Target, the bacterial CRISPR-associated endoribonuclease Cas2: MSVEKTPNLILVYDIVDDRKRTKIADVCLDYGLDRIQYSAFVGWLIPAKQQELFTKIRRILGKSPGNVQLLPICADDWKKRRVIDQPDKG

Starting design, a 90-residue helical minibinder: SRRRLLSPKDRRIAERLLAKGQAAIRRGSAKQVADAADDLAIVIGRAKSDEERSVVREMLAEVRREYERSGVRASREDAARLRRFFAAAD

Predicted starting complex, target first:
């Protein structure tokens, strides 16, 4: 069996400030998450690390306008997700 | 190889992002290429030394060369993002 981990979280956000949005993306990359949309990341973290990640993001966002959600998910639901992926036209 | 100059963590992140960019080119998605380029530019910006920065710049430049050869078309918006993020390889 593969030991590579399927995602157990989705992080989605809508953040106005460009610099803060970039810093939040950098934190996500540092925690080993993968971007799946402009403002969405997935990955696998134990609960303590999920809490650490969310706390860091909260501190970066501060009082700035925005929305951030960390959604725990199970591996089965991730594997059953439905995807439409149609490349942009020029 | 020059990639061993990166920390093991940063090397894994950068190689994963390179692979994502290459996969996005094969799928014909300029948007996903731009997302990978954006994330590679983030890694370039946090590099701790000129040598590490140069390594990740070379990886981003590889994505740029492959994208330019691919003929993948981009919307006006995605083309602007690609120009912005590929500039980090210069």
């Amino acid at each position: 069996m593969s030991v590579e981990k399927t995602p157990n979280l989705i992080l989605v956000y809508d953040i106005v400030d460009d610099r803060k949005r970039t810093k939040i993306a950098d934190v996500c990359l540092d925690y080993g998450l993968d971007r799946i949309q402009y403002s969405a990341f997935v990955g696998w973290l134990i609960p303590a690390k999920q809490q650490e990640l969310f706390t860091k993001i909260r501190r970066i966002l501060g009082k700035s306008p925005g929305n951030v959600q960390l959604l725990p998910i199970c591996a089965d639901d991730w594997k059953k997700r439905r995807v439409i992926d149609q490349p942009d036209k020029g | 190889s020059r990639r061993r100059l990166l920390s093991p963590k940063d090397r894994r992140i950068a190689e994963r992002l390179l692979a994502k960019g290459q996969a996005a080119i094969r799928r014909g998605s300029a948007k996903q290429v731009a997302d990978a380029a954006d994330d590679l530019a983030i890694v370039i910006g946090r590099a701790k030394s000129d040598e590490e920065r140069s390594v990740v710049r070379e990886m981003l430049a590889e994505v740029r060369r492959e994208y330019e050869r691919s003929g993948v078309r981009a919307s006006r918006e995605d083309a602007a993002r690609l120009r912005r993020f590929f500039a980090a390889a210069d």

The site spans a target helix bearing T22, A25, D26, L29 and D30, a strand from D34 to Q37, nearby Y38 and F41, and the tail from D85 onward. All structures and effects described here are a model's predictions, plausible but untested by experiment.

Edits are made to the binder, and each variant is compared with the reference, the best design so far. Variant I13N+D35Q replaces an isoleucine that grazes target L29 and D30 and an aspartate that lies against target R35. It is predicted to bind worse. The model cannot place it reliably, perhaps because asparagine suits the leucine poorly or glutamine fits less well beside the arginine.

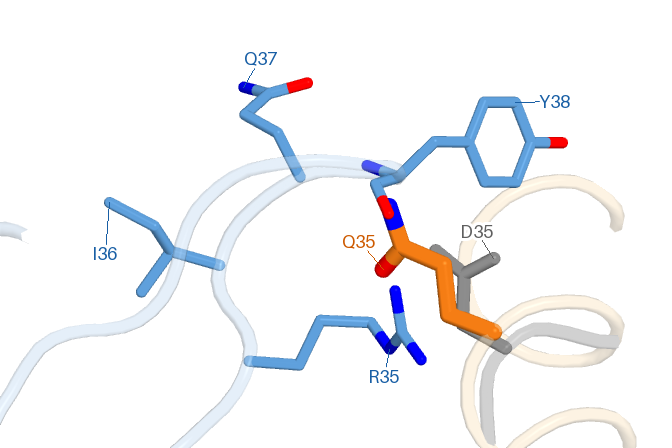
D35Q near target R35, I36, Q37 and Y38, with the old side chain gray, the new one orange and target residues blue. Each close-up shows one of several predicted models, with close polar atoms joined by dashes; the description keeps to bonds found in a majority of the models.

In K20E+D39Q, the original lysine hydrogen-bonds to the backbone of target R35, while D39 forms a salt bridge with that arginine and touches target L29. Predicted binding is far weaker, with no dependable pose. Glutamate cannot donate the hydrogen bond and glutamine has no charge, so both links to R35 are probably lost.

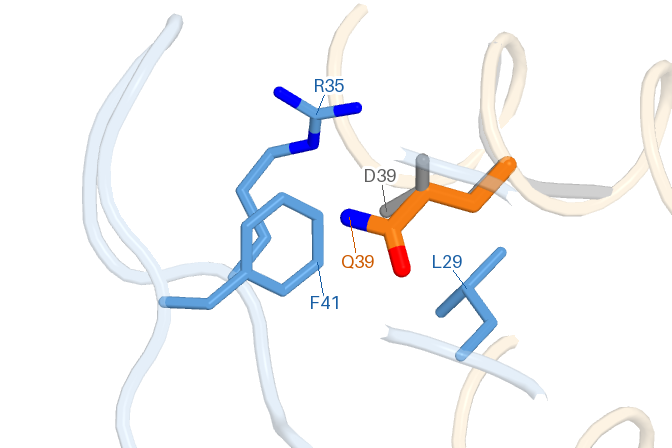
D39Q overlaid on the reference pose, with target L29, R35 and F41.

I42V+R81N alters I42, which nestles against target T22, D26 and L29, and R81, which rests on target Y38. The variant is much less likely to bind, by the model. Its placement is uncertain, and either shorter side chain may fall short of its partners.

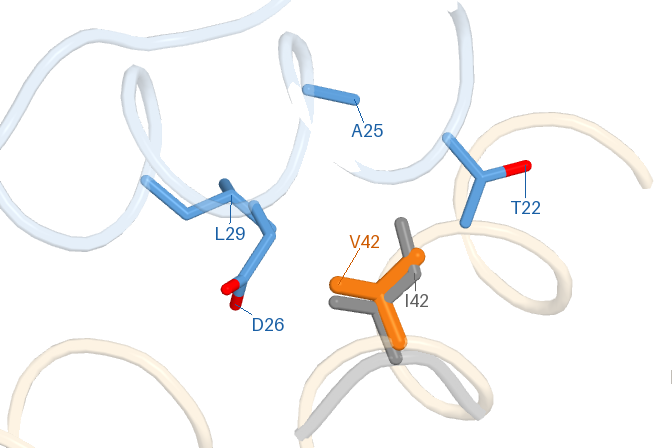
I42V beside target T22, A25, D26 and L29.

R27A+D39H changes the residues that pair with target D85 and R35, respectively. This is computed to be strongly unfavorable. No clear binding mode emerges, plausibly because neither replacement supplies the complementary charge.

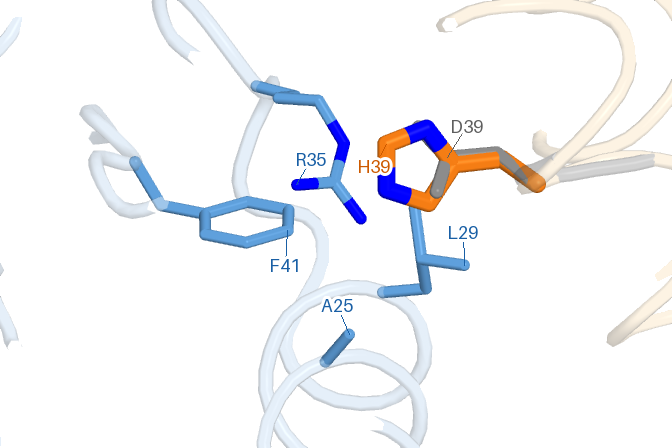
D39H overlaid on the reference pose, with target A25, L29, R35 and F41.

K9Y+G28L replaces a lysine that engages both the carboxylate and the backbone of target D30, and a loop glycine that skims target P87 and D88. It is predicted to impair binding severely, leaving the pose unresolved. Tyrosine cannot form the salt bridge, and leucine may strain the loop.

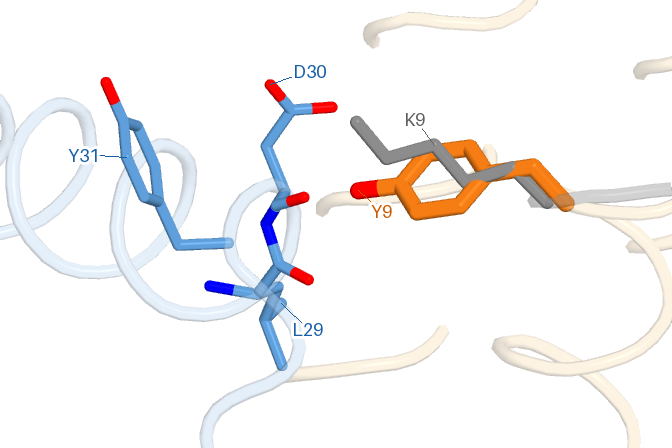
K9Y overlaid on the reference pose, with target L29, D30 and Y31.

I13F+D78S+R81V edits the light contact with target L29 and D30, an aspartate near the like-charged target D88, and the arginine on target Y38. The variant is predicted to bind much worse and cannot be positioned with confidence. Any relief of repulsion may be outweighed by crowding at 13 or lost reach at 81.

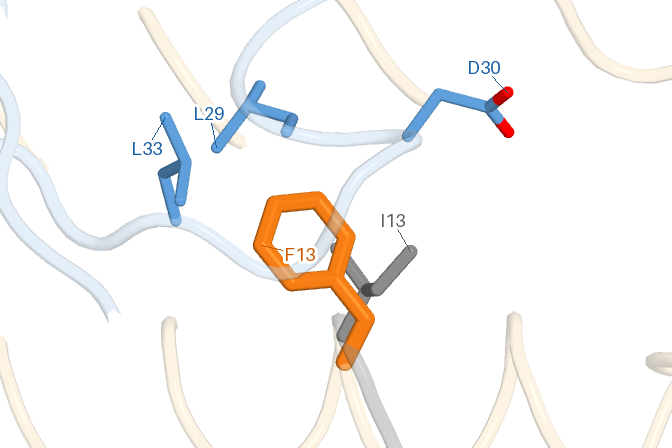
I13F overlaid on the reference pose, with target L29, D30 and L33.

I13Y+D39I+R81V again changes the residues by target L29 and Y38, along with the acidic partner of target R35. Predicted binding is much weaker, and the arrangement is undefined. Isoleucine might suit L29 but cannot pair with R35, although the other edits could equally be responsible.

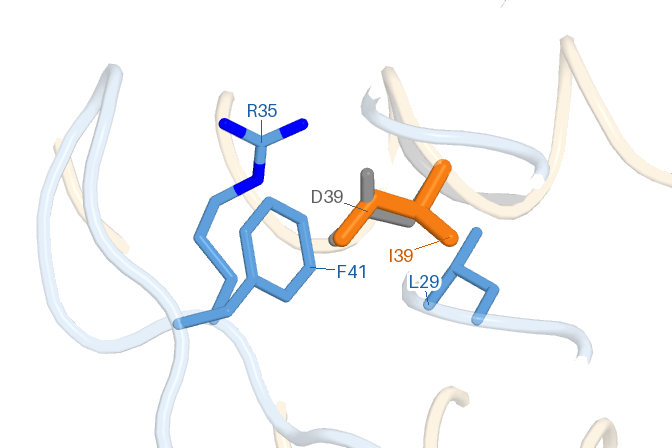
D39I overlaid on the reference pose, with target L29, R35 and F41.

R16E+R46L replaces arginines that form salt bridges, R16 with target D34 and R46 with target D26 and D30. By the model, binding becomes far less likely. No trustworthy pose remains, consistent with an acidic surface losing its positive partners and facing an added negative charge.

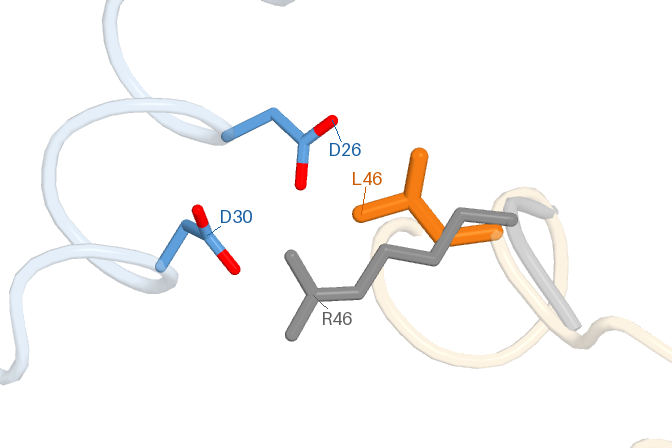
R46L overlaid on the reference pose, with target D26 and D30.

I13S+I42M exchanges two isoleucines that meet target L29, the first only lightly. The pair is computed to be highly unfavorable, and its contacts cannot be assigned. Serine offers little nonpolar surface, and flexible methionine may fit the target helix less snugly.

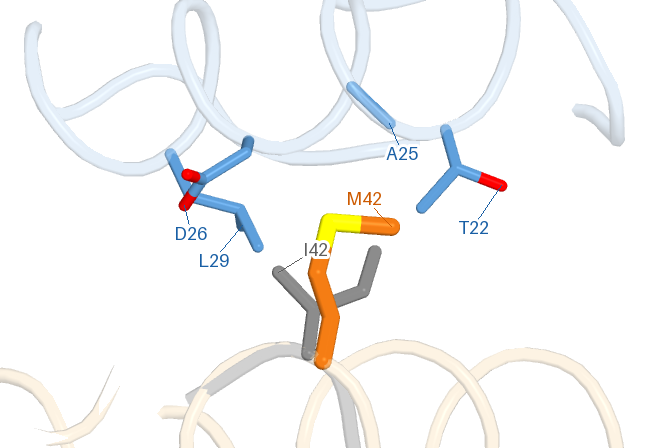
I42M overlaid on the reference pose, with target T22, A25, D26 and L29.

In Q32F+D38L, the outgoing glutamine hydrogen-bonds to target D85 and the aspartate only brushes target R35. The variant is predicted to bind far better and becomes the reference. L38 packs against R35, while F32 lightly touches target I36 and D85. Binder S29 leaves target P87, and binder D78 is no longer close to target D88. Added nonpolar contact and reduced repulsion may both help, but neither edit is tested alone.

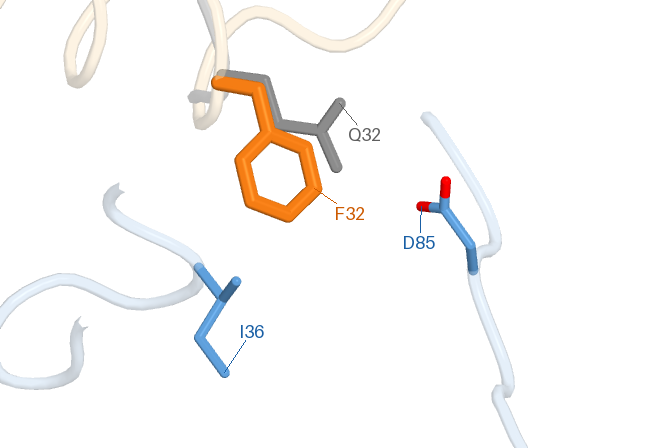
Q32F beside target I36 and D85.

On this background, R27E+L38R+R81Q alters the salt bridge to target D85 and the packing on target R35 and Y38. It is predicted to impair binding. E27 now lies near the like-charged D85, and binder R38 reaches Y38 but sits close to the positive R35. Q81 makes no lasting contact. Repulsion and lost packing probably share the cost.

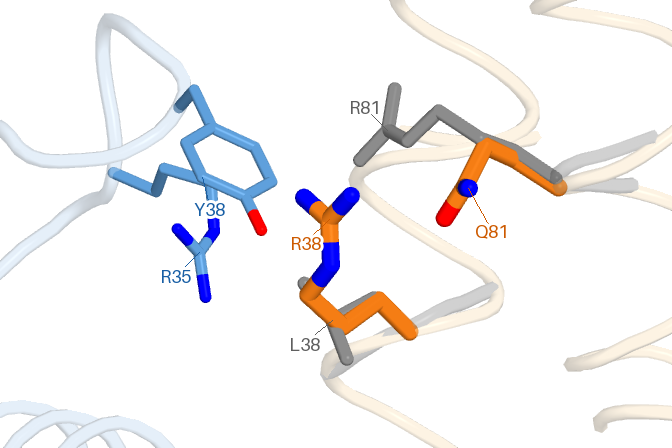
L38R and R81Q with target R35 and Y38.

I42E+R46Q+G71F changes the isoleucine on the target helix, the arginine bridging target D26 and D30, and a glycine without a persistent target contact. Predicted binding is far weaker, with no settled pose. A likely contributor is adding an acid near D26 while removing its positive partner.

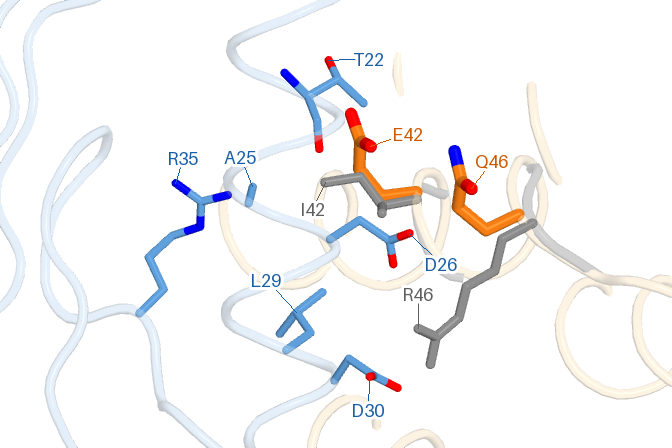
I42E and R46Q overlaid on the reference pose, with target T22, A25, D26, L29, D30 and R35.

K9Y+D35E+I42L edits residues that contact target D30, R35 and the T22/D26/L29 patch, respectively. The variant is much less likely to bind, by the model, and its orientation is uncertain. Two edits are conservative, so the lost lysine charge is a suspect, though shape may matter too.

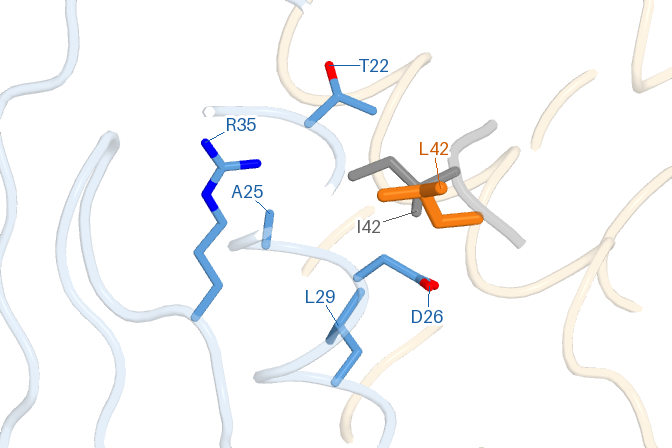
I42L beside target T22, A25, D26, L29 and R35.

I42V+R46K+R73Q replaces both residues that meet target D26 and a loop arginine lying against target K89. It is computed to be very unfavorable and yields no reliable complex. Valine may underfill the patch, and lysine, though positive, may not span target D26 and D30 as arginine does.

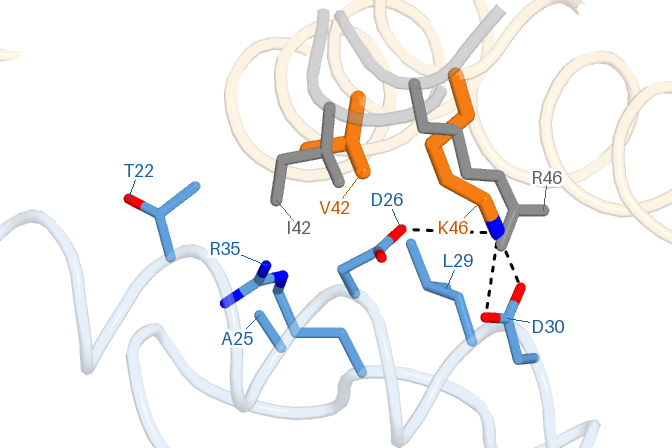
I42V and R46K with target T22, A25, D26, L29, D30 and R35.

In R16Q+R27K+I42Q, R16 starts out paired with target E4 and D34, R27 with target D85, and I42 seated on the target helix. The variant is predicted to bind much worse, and the model cannot locate it firmly. The glutamines presumably sacrifice charge pairing at 16 and nonpolar packing at 42.

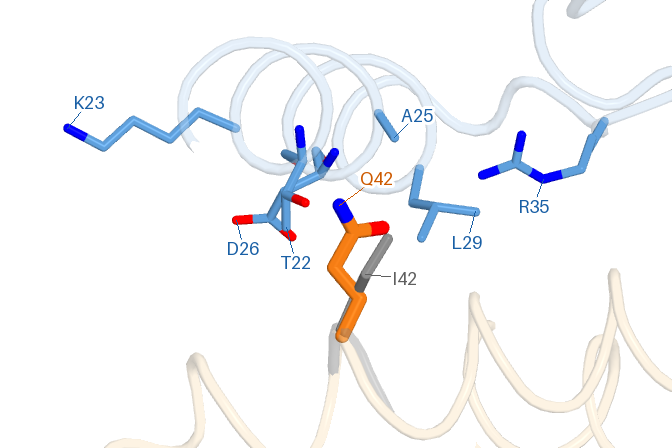
I42Q overlaid on the reference pose, with target T22, K23, A25, D26, L29 and R35.

K31T+R81Y changes a lysine that just reaches target Q37 and the arginine on target Y38. Predicted binding falls sharply, with no convincing pose. Tyrosine could in principle pack on Y38, so the contacts do not readily explain this result.

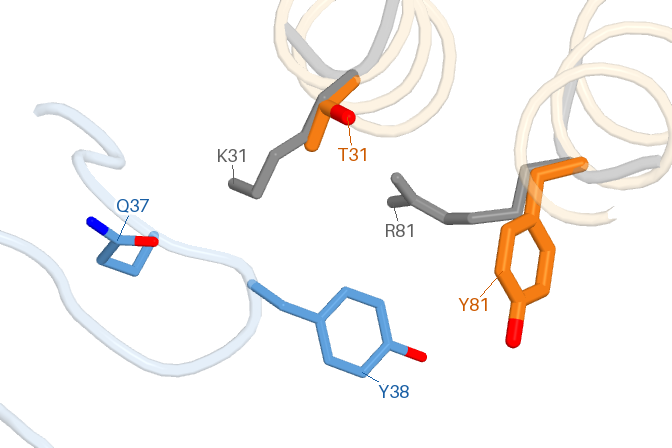
R81Y and K31T overlaid on the reference pose, with target Q37 and Y38.

R27K+I42N edits the partner of target D85 and the isoleucine against target T22, D26 and L29. It is predicted to impair binding greatly, leaving the geometry in doubt. Because lysine preserves the charge, polar asparagine beside L29 seems the likelier cause.

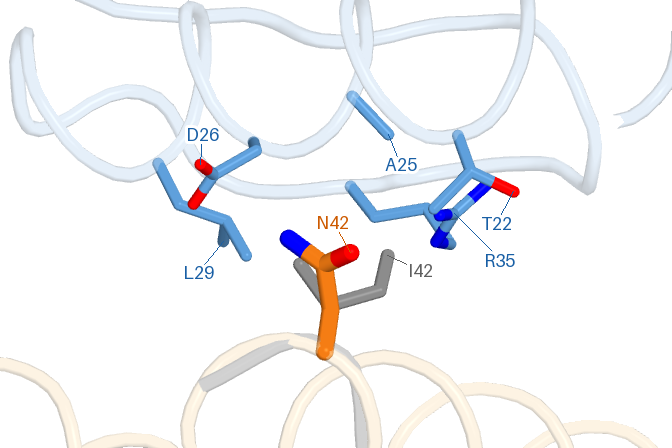
I42N overlaid on the reference pose, with target T22, A25, D26, L29 and R35.

K20R+A34S+D35F replaces the lysine bonded to the backbone of target R35, an alanine with no stable target contact, and the aspartate lying on R35. Predicted binding is far stronger, and this variant becomes the reference. R20 keeps the backbone bond and adds a salt bridge to target D34, S34 hydrogen-bonds to target Y38, and F35 covers target R35 through Y38. Binder F32 now packs on target I36 and binder F85 on Y38, while K9 loses its backbone bond to target D30 and D39 loses some contact with R35. Broader coverage of the strand probably helps, but the credit cannot be divided among the edits.

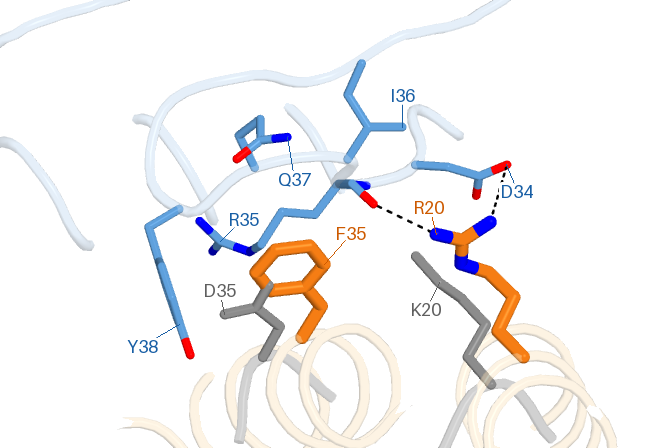
D35F and K20R with target D34, R35, I36, Q37 and Y38.

The best design overall carries K20R+Q32F+A34S+D35F+D38L. It has a confidently modelled interface and is predicted to bind far better than the start.

Final design: SRRRLLSPKDRRIAERLLARGQAAIRRGSAKFVSFAALDLAIVIGRAKSDEERSVVREMLAEVRREYERSGVRASREDAARLRRFFAAAD

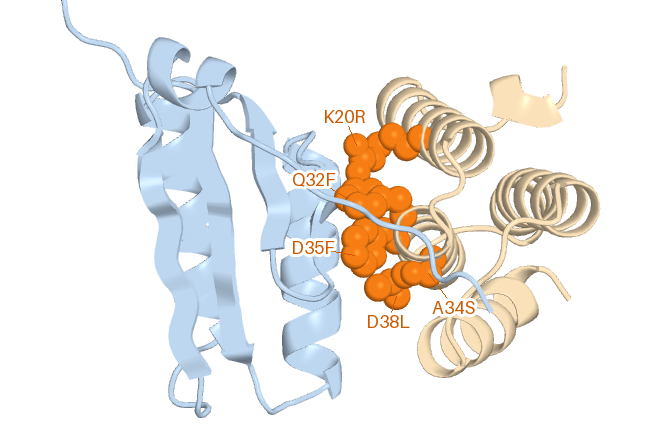
The final complex, with the target pale blue, the binder pale orange and side chains that differ from the start as orange spheres.

The predictions favor a nonpolar center with complementary charges around it. Binder F32, F35 and L38 cover the stretch from target R35 to Y38, and Y38 also receives a hydrogen bond from S34 and packing from R81 and F85. Binder I42 sits on target T22, D26 and L29, with I13 also against L29. Arginines at 16 and 20 pair with target D34, R46 pairs with target D26 and D30, and D39 pairs with target R35.

The predictions disfavor variants that remove these salt bridges or bring like charges together, such as an acid at 27 or arginine at 38. Every variant replacing I13, D39, I42, R46 or R81 is predicted to bind worse, even with conservative substitutions. These edits always come in combination, so keeping those residues is prudent, although none is individually shown to be essential.